**Sixteen Designs Against a DUF2508 Family Protein**

The target is a DUF2508 family protein, a member of a family named for a domain of unknown function; the chain used here may be one domain of it. The binder is a nanobody, a single antibody domain that meets its target mainly through three loops, CDR1, CDR2 and CDR3. Both chains are numbered sequentially from their first residue, so the nanobody numbers do not follow an antibody scheme.

Target sequence: MKILLEKLEKLERAEELANRAEADYISEPENEEFEKIFDRAYQNEFAAYDDLAKYIVQITSGEIDEKAARKLIHTKRNELKSLLQA

Starting nanobody: QVKLEESGGGSVQAGGSLRLSCAASGHISGIYTMGWFRQVPGKEREGVARIFIRMGSPWYADSVRDRFTISQDNAKNTVYLQMNSLKLEDTAIYYCTLIAGRPNSPRLLYDVWGQGTQVTVSS

A model of the two together, with the target as the first chain:
């Protein structure tokens, strides 16, 4: 359970950074540094999301496949956090 | 060359619901994100919601979290924004946005904006 919480927090940090980087890029699309930062942040969020989804599959012994794990992350995130912090 | 077709705006009473849609068409090679910004006249644009197309992961501004839902139909390059429990402060012009990679250099990005659609919430 602590590993699941750590991976979820990593994903949330990556999402926050990607959102900020997206906003920066949109404000100044010709800025090559903002473009590079957003591309990297996008790839980092994808990696963190993938890692969490695979971990959920692993700890449920495959009873939840990757598609279902992604849906759980999208729809039940606050519920998952409450349970893990209790 | 890439065009965004927006629909679904209008007027509604506070507490009501609206559903926006945005369809991308044209010469599109790879979409990073689709989503919505909004602007109250005289103020800066602010992000509302976006979805990272490959992951399907949504992001929401704090002011709309739990009231708005973004979803995608990848077969149609279309995203939807379901707006529930609308408040007077949600009144704005809503712009669909898209960020994608260029066909010949996918790490070189470009953005596309819709013409905007008015959402008006009244008491």
């Amino acid at each position: 359970m602590k590993i699941l919480l750590e991976k979820l927090e990593k994903l949330e940090r990556a999402e926050e950074l990607a959102n900020r980087a997206e906003a920066d890029y949109i404000s100044e699309p010709e800025n090559e540094e903002f473009e590079k930062i957003f591309d990297r942040a996008y790839q980092n969020e994808f990696a963190a999301y993938d890692d969490l989804a695979k971990y959920i599959v692993q700890i449920t012994s495959g009873e939840i496949d990757e598609k279902a794990a992604r849906k759980l992350i999208h729809t039940k995130r606050n519920e998952l956090k409450s349970l893990l912090q209790a | 060359q890439v065009k965004l077709e927006e629909s679904g705006g209008g007027s509604v009473q506070a507490g009501g619901s609206l559903r926006l849609s945005c369809a991308a068409s044209g010469h599109i090679s790879g979409i990073y994100t689709m989503g919505w910004f909004r602007q109250v006249p005289g103020k800066e644009r602010e992000g509302v919601a976006r979805i990272f197309i490959r992951m399907g992961s949504p992001w929401y501004a704090d002011s709309v979290r739990d009231r708005f839902t973004i979803s995608q139909d990848n077969a149609k390059n279309t995203v939807y924004l379901q707006m529930n429990s609308l408040k007077l402060e949600d009144t704005a012009i809503y712009y669909c946005t898209l960020i994608a990679g260029r066909p010949n250099s996918p790490r070189l990005l470009y953005d596309v904006w819709g013409q905007g659609t008015q959402v008006t919430v009244s008491s």

The site lies mostly on helices of the target. It includes the aromatic residues Tyr25, Phe38, Tyr42, Phe46 and Tyr49, the aliphatic Ile26, and many acids, among them Glu22, Glu32, Glu35, Asp39 and Glu45. Pro29 and Glu30 sit in a loop beside them. The structures and the binding outcomes described here are all computed predictions; none was measured in the laboratory. Each design was compared with the best one so far, called the working design.

The first design carried one mutation in CDR3, aspartate 111 to threonine. The starting nanobody had no reliably predicted placement on the target, so the contacts of Asp111 cannot be described. The new design scored above the start and became the working design. Thr111 was modelled at the edge of the site, only just reaching the target's Tyr25 and Ile26. A likely reason for the gain is that a neutral side chain suits these largely nonpolar neighbors better than a charged one.

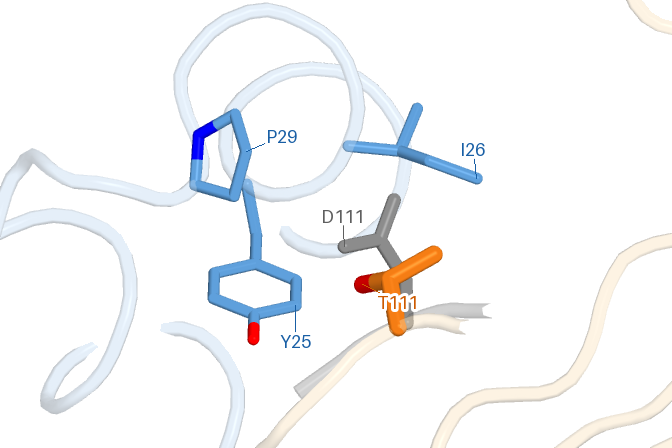
Aspartate 111 to threonine, near Tyr25, Ile26 and Pro29 of the target, with the old side chain in gray, the new one in orange and the target's residues in blue. Each close-up shows one of several predicted models, with close polar atoms joined by dashes; a bond that most other predictions lack is treated as absent in the text.

The second design changed tyrosine 32 to methionine, in CDR1. Tyr32 lay against the target's Phe38, Asp39 and Tyr42 and hydrogen-bonded to Asp39 and Gln43. The result was level with the working design, which stayed as it was. Met32 kept the contacts with Phe38 and Tyr42 but lost both hydrogen bonds, while Thr111 settled more closely on Tyr25. Methionine is nonpolar and flexible, and its hold on the two aromatic rings may have made up for the lost polar contacts.

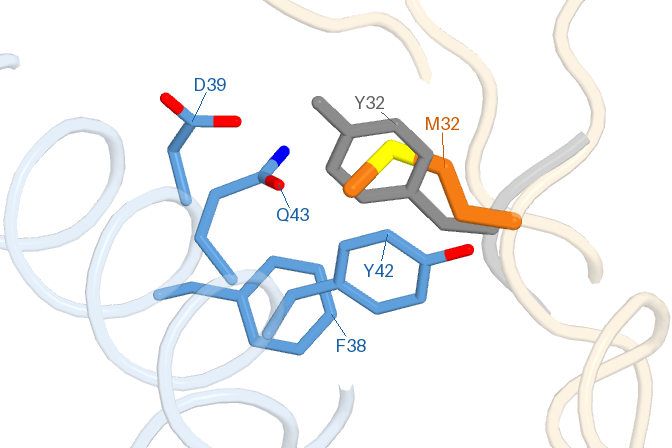
Tyrosine 32 to methionine, near Phe38, Asp39, Tyr42 and Gln43 of the target.

The third design changed methionine 55 to leucine, in CDR2. Met55 was packed among the target's Tyr42, Glu45, Phe46 and Tyr49, and its backbone hydrogen-bonded to His74. The design fell far below the working design, which was kept. No reliable placement was predicted for it, so there are no new contacts to compare. Both side chains are nonpolar, so polarity does not account for the loss; the difference in shape may matter, but the contacts cannot show it.

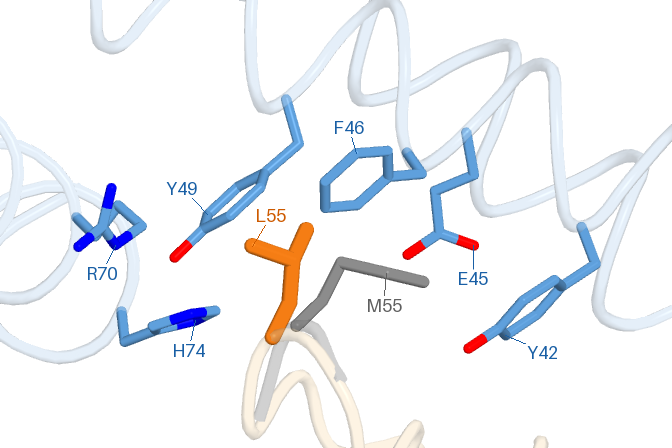
Methionine 55 to leucine, with the variant laid onto the earlier design's pose, near Tyr42, Glu45, Phe46, Tyr49, Arg70 and His74 of the target.

The fourth design combined three mutations: phenylalanine 52 to arginine and arginine 54 to alanine in CDR2, and leucine 108 to proline in CDR3. Phe52 packed against the target's Ala18, Phe38, Tyr42 and Glu45, and Arg54 against Phe46. Leu108 touched Glu35, Lys36 and Asp39, with a backbone hydrogen bond to Glu35. Together the three gave a large predicted gain, and this became the working design. Arg52 formed salt bridges with Glu22 and Glu45 and a hydrogen bond to Asn19, while still touching Phe38 and Tyr42. Ala54 stayed against Phe46, and Pro108 kept only Glu35. Nearby, Leu109 gained a contact with Asp39 and lost a backbone hydrogen bond to Tyr25. A positive charge between two acids is a plausible source of the gain, but the three mutations were not separated here.

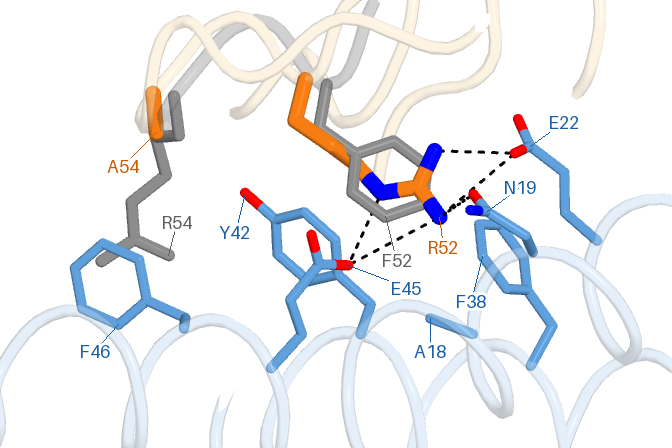
Phenylalanine 52 to arginine and arginine 54 to alanine, near Ala18, Asn19, Glu22, Phe38, Tyr42, Glu45 and Phe46 of the target.

The fifth design returned to position 111, with threonine 111 to leucine. Thr111 had only a marginal contact with the target's Tyr25. This design scored above the working design and replaced it. Leu111 lay against Tyr25, Ile26 and Pro29, although Arg52 lost its contact with Phe38. The larger nonpolar side chain probably covers more of this nonpolar patch than threonine could.

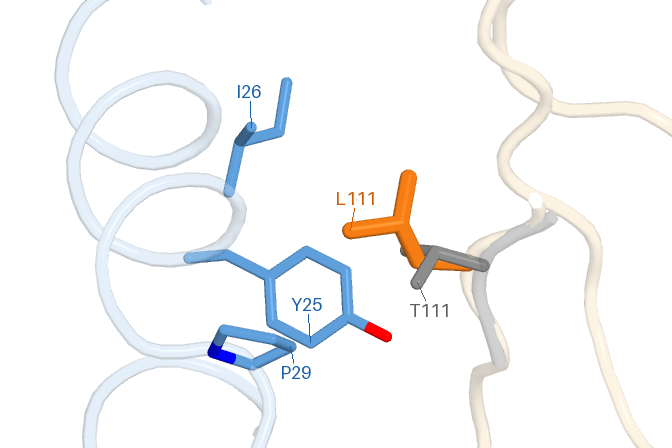
Threonine 111 to leucine, near Tyr25, Ile26 and Pro29 of the target.

The sixth design made three mutations: methionine 55 to arginine in CDR2, and leucine 109 to asparagine and tyrosine 110 to phenylalanine in CDR3. Met55 packed on the target's Tyr42, Glu45, Phe46 and Tyr49, with a backbone hydrogen bond to Tyr49. Leu109 sat among Tyr25, Glu35, Phe38 and Asp39, its backbone bonded to Glu35, and Tyr110 just reached Tyr25. The combination scored far below the working design and was dropped. Arg55 found a salt bridge with Asp50 but lay close to the like-charged Arg70, and of its old packing partners only Phe46 remained. Asn109 gained a hydrogen bond to Asp39 and lost Phe38, Phe110 was little changed, and Ala54 lost Phe46. The lost nonpolar packing may explain the result, though the share of each mutation is unknown.

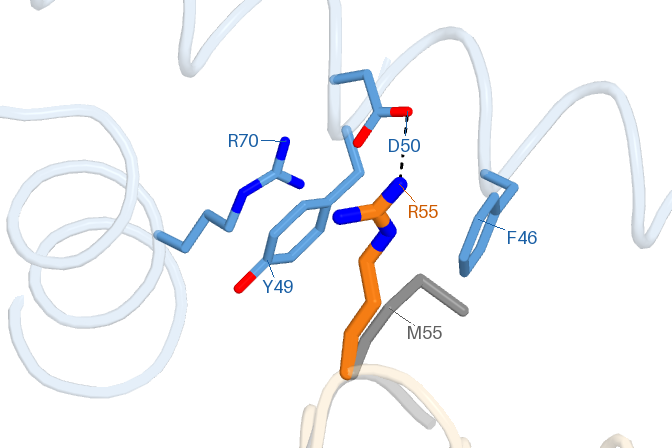
Methionine 55 to arginine, with the old binder laid onto the new pose, near Phe46, Tyr49, Asp50 and Arg70 of the target.

The seventh design changed leucine 109 to tryptophan. Leu109 had the same contacts as before, with the target's Tyr25, Glu35, Phe38 and Asp39. The design scored below the working design, a plain predicted loss. Trp109 kept all four neighbors, added Tyr42 and a hydrogen bond to Asp39, and shifted its backbone hydrogen bond from Glu35 to Tyr25. Meanwhile Tyr32 lost its contact with Phe38 and its hydrogen bonds to Asp39 and Gln43. The bulk of tryptophan may have displaced Tyr32, but that tyrosine's contacts had seemed dispensable earlier, so the loss is only partly explained.

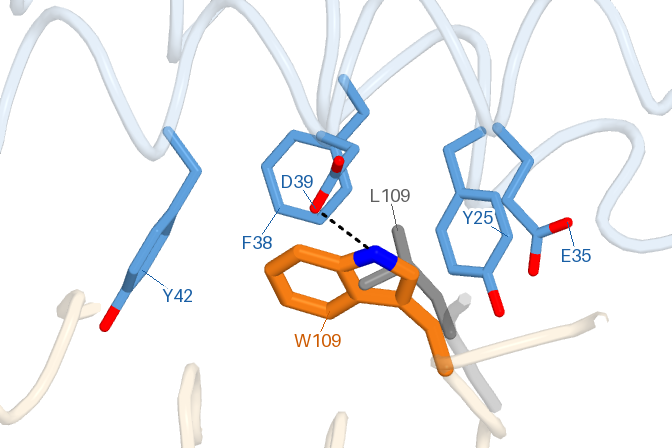
Leucine 109 to tryptophan, near Tyr25, Glu35, Phe38, Asp39 and Tyr42 of the target.

The eighth design changed arginine 52 to valine, alanine 54 to tyrosine and tyrosine 110 to lysine. Arg52 held the target's Glu22 and Glu45 through salt bridges and Asn19 through a hydrogen bond, Ala54 touched Phe46, and Tyr110 grazed Tyr25. The outcome was a large predicted loss, with no reliable placement, so the working design stood. Valine cannot form the salt bridges of Arg52, which may have contributed, but the mutations came together and none can be singled out.

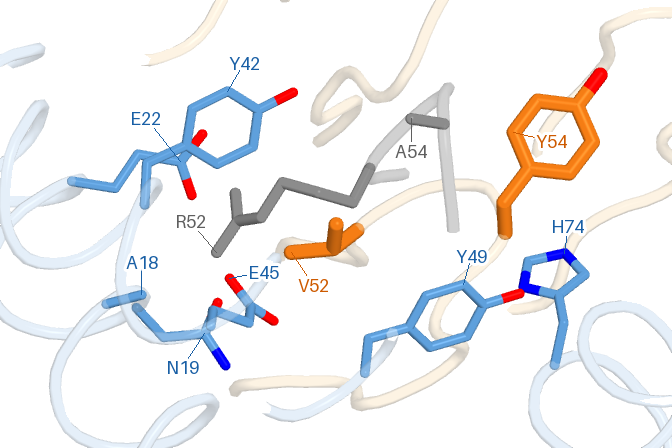
Arginine 52 to valine and alanine 54 to tyrosine, near Ala18, Asn19, Glu22, Tyr42, Glu45, Tyr49 and His74 of the target.

The ninth design changed arginine 107 to tyrosine, in CDR3. Arg107 formed salt bridges with the target's Glu30 and Glu35, hydrogen-bonded to the backbone of Pro29, and packed on Glu32 and Glu35. The score was essentially unchanged, and the working design was kept. Tyr107 made only slight contact with Glu32 and Glu35, and Trp59 lost its contact with Asn19. The salt bridges perhaps add little here because they lie at the edge of the site, where water can compete for the charges.

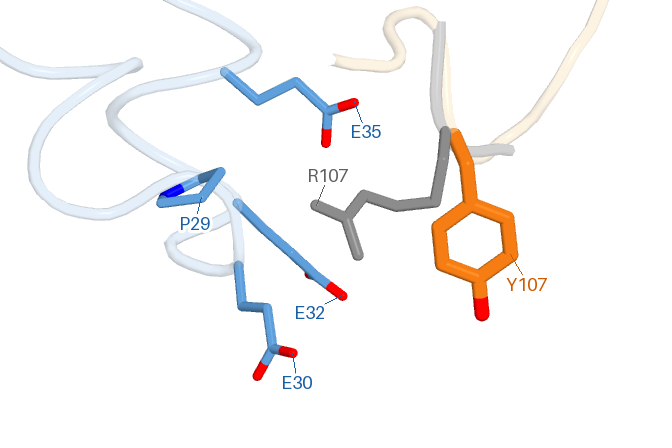
Arginine 107 to tyrosine, near Pro29, Glu30, Glu32 and Glu35 of the target.

The tenth design changed serine 57 to alanine, in CDR2. Ser57 hydrogen-bonded to the target's Glu45. This design matched the working design, which was not replaced. Ala57 only brushed Glu15 and Glu45, and the backbone hydrogen bond from Gly56 to His74 was lost. One small polar contact appears to count for little, perhaps because Arg52 already engages Glu45.

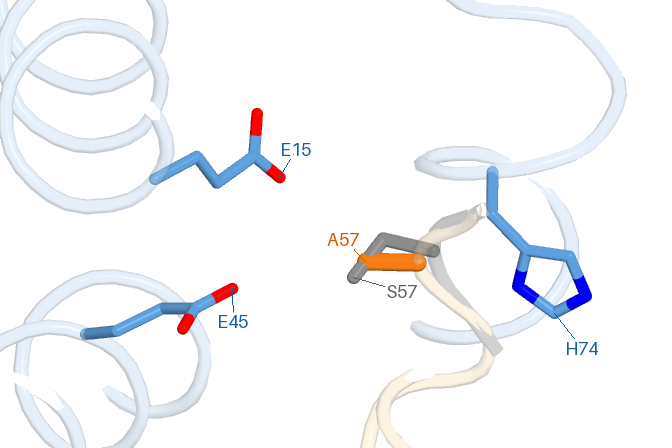
Serine 57 to alanine, near Glu15, Glu45 and His74 of the target.

The eleventh design changed asparagine 104 to glycine, in CDR3. Asn104 had no steady contact with the target. The score was again about equal, and the working design stayed. Gly104 had no steady contact either, which fits a position that plays no direct part in the interface.

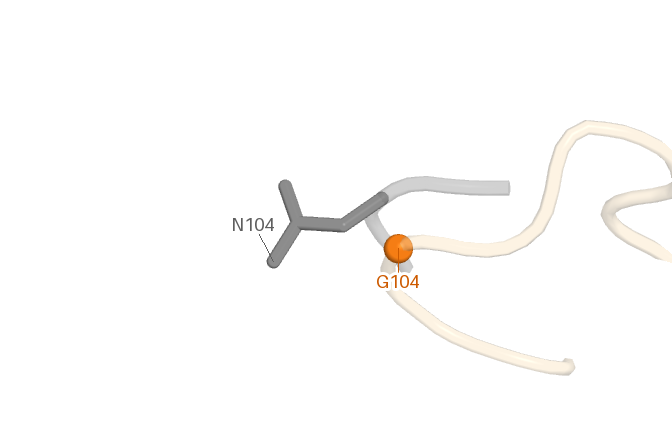
Asparagine 104 to glycine, with no target residue close enough to be drawn.

The twelfth design changed alanine 54 to arginine, restoring the residue found in the starting nanobody. Ala54 touched the target's Phe46. There was no real difference in score, and alanine was kept. Arg54 also lay against Phe46, and Ser57 picked up a contact with Glu15. Since either residue keeps the main contact, the change of arginine 54 to alanine was probably not the chief source of the earlier combined gain.

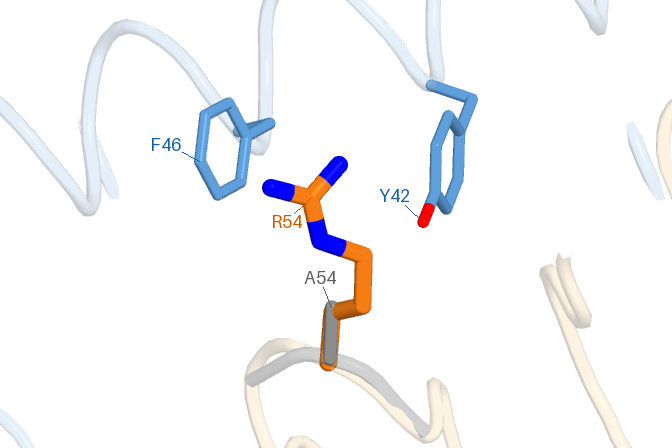
Alanine 54 to arginine, near Tyr42 and Phe46 of the target.

The thirteenth design changed proline 108 to valine. Pro108 packed on the target's Glu35 and Asp39. The two designs scored alike, so the working design remained. Val108 made only light contact with Glu35. Arg107 exchanged its contacts with Pro29, Glu30 and Glu32 for a salt bridge and packing with Asp39, and Ser57 reached Glu15. The new salt bridge may have offset what was lost.

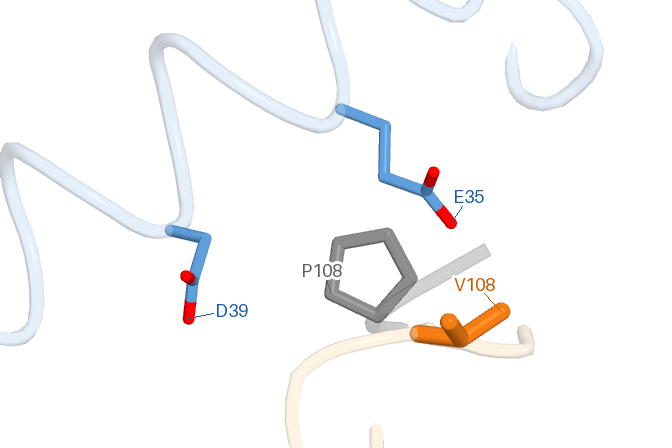
Proline 108 to valine, near Glu35 and Asp39 of the target.

The fourteenth design changed isoleucine 99 to tyrosine, in CDR3. Ile99 was packed among the target's Glu22, Tyr25, Ile26 and Phe38. The design scored far below the working design and was set aside. Tyr99 gained a hydrogen bond to Glu22 but lost Tyr25, while Thr33 lost its packing on Glu22 and Trp113 its contact with Ile26. A larger, more polar side chain probably fits poorly among these mostly nonpolar neighbors.

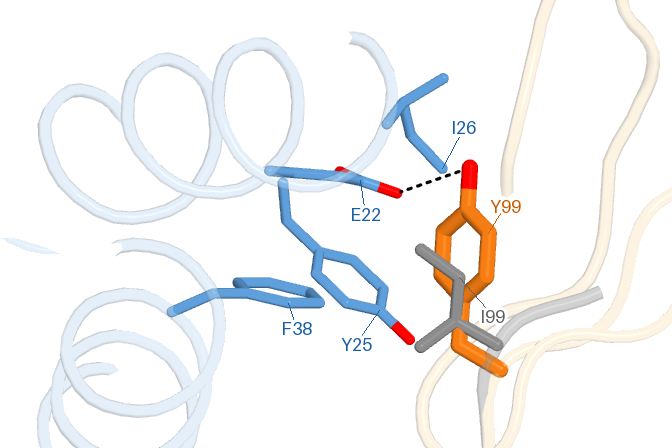
Isoleucine 99 to tyrosine, near Glu22, Tyr25, Ile26 and Phe38 of the target.

The fifteenth design changed arginine 107 to lysine. Arg107 had the contacts already described, with the target's Pro29, Glu30, Glu32 and Glu35. The score barely moved, and arginine was retained. Lys107 kept the hydrogen bond to the backbone of Pro29 and the salt bridge with Glu35 but lost the one with Glu30, and Pro108 lost Asp39. Lysine preserves the positive charge, yet tyrosine had scored about as well, so charge does not seem essential here.

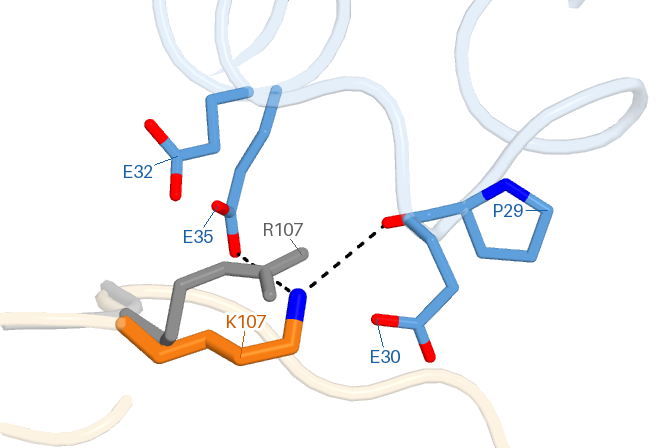
Arginine 107 to lysine, near Pro29, Glu30, Glu32 and Glu35 of the target.

The sixteenth design combined threonine 33 to asparagine in CDR1, serine 57 to tyrosine in CDR2 and isoleucine 99 to leucine in CDR3. Thr33 packed on and hydrogen-bonded to the target's Glu22, Ser57 hydrogen-bonded to Glu45, and Ile99 filled the pocket of Glu22, Tyr25, Ile26 and Phe38. The result was a large predicted loss, and the working design was unchanged. Asn33 kept only its hydrogen bond, Tyr57 moved to Glu15, Ile73 and Arg77, and Leu99 kept only Tyr25 and Phe38. Trp59, Leu111 and Trp113 each lost a contact as well. Weaker packing around position 99 may be part of the cause, but the three mutations cannot be separated.

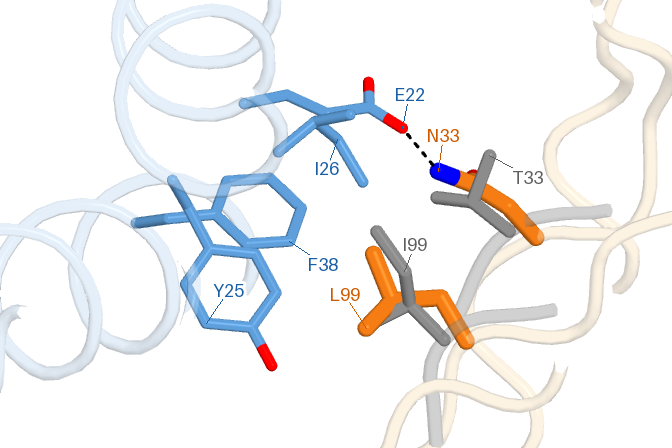
Isoleucine 99 to leucine and threonine 33 to asparagine, near Glu22, Tyr25, Ile26 and Phe38 of the target.

The best design overall was therefore the fifth, which differs from the start by leucine 111, arginine 52, alanine 54 and proline 108. It scored far above the starting nanobody, and its placement on the target was predicted with confidence.

Final nanobody: QVKLEESGGGSVQAGGSLRLSCAASGHISGIYTMGWFRQVPGKEREGVARIRIAMGSPWYADSVRDRFTISQDNAKNTVYLQMNSLKLEDTAIYYCTLIAGRPNSPRPLYLVWGQGTQVTVSS

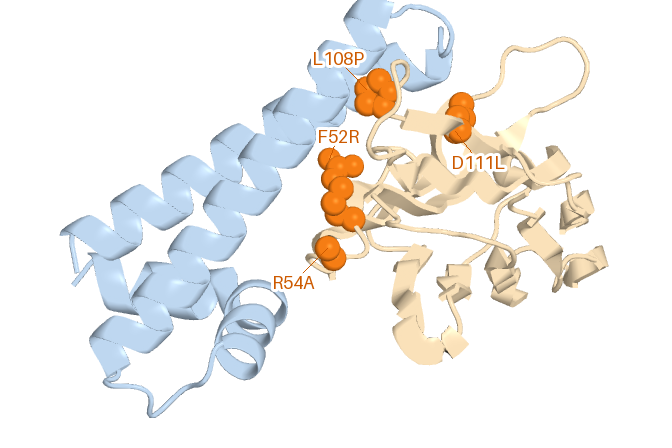
The whole final complex, with the target in pale blue, the binder in pale orange and the side chains that differ from the start as orange spheres.

The predictions favor a binder that fills this target's nonpolar patches and places a positive charge between its acids. Position 111 wants a nonpolar side chain against Tyr25, Ile26 and Pro29: leucine scored above threonine, and threonine above aspartate. Position 99 favors isoleucine; tyrosine alone was much worse, and leucine failed in a combination. Position 55 favors methionine among Tyr42, Phe46 and Tyr49, since even leucine brought a large loss, and arginine did no better in company. Position 109 favors leucine over the bulkier tryptophan, and asparagine appeared only in a losing combination. Arginine at 52, facing Glu22 and Glu45, is the likeliest charged anchor, though it was always changed along with other residues. Positions 32, 54, 57, 104, 107 and 108 each accepted at least one single substitution with little change in score, so they offer room for variation, though not for every residue. What the predictions advise against is a charge at 111, tyrosine at 99, and any casual replacement of methionine 55. A new hydrogen bond or salt bridge was also no guarantee of a better score when well-packed nonpolar contacts were lost with it.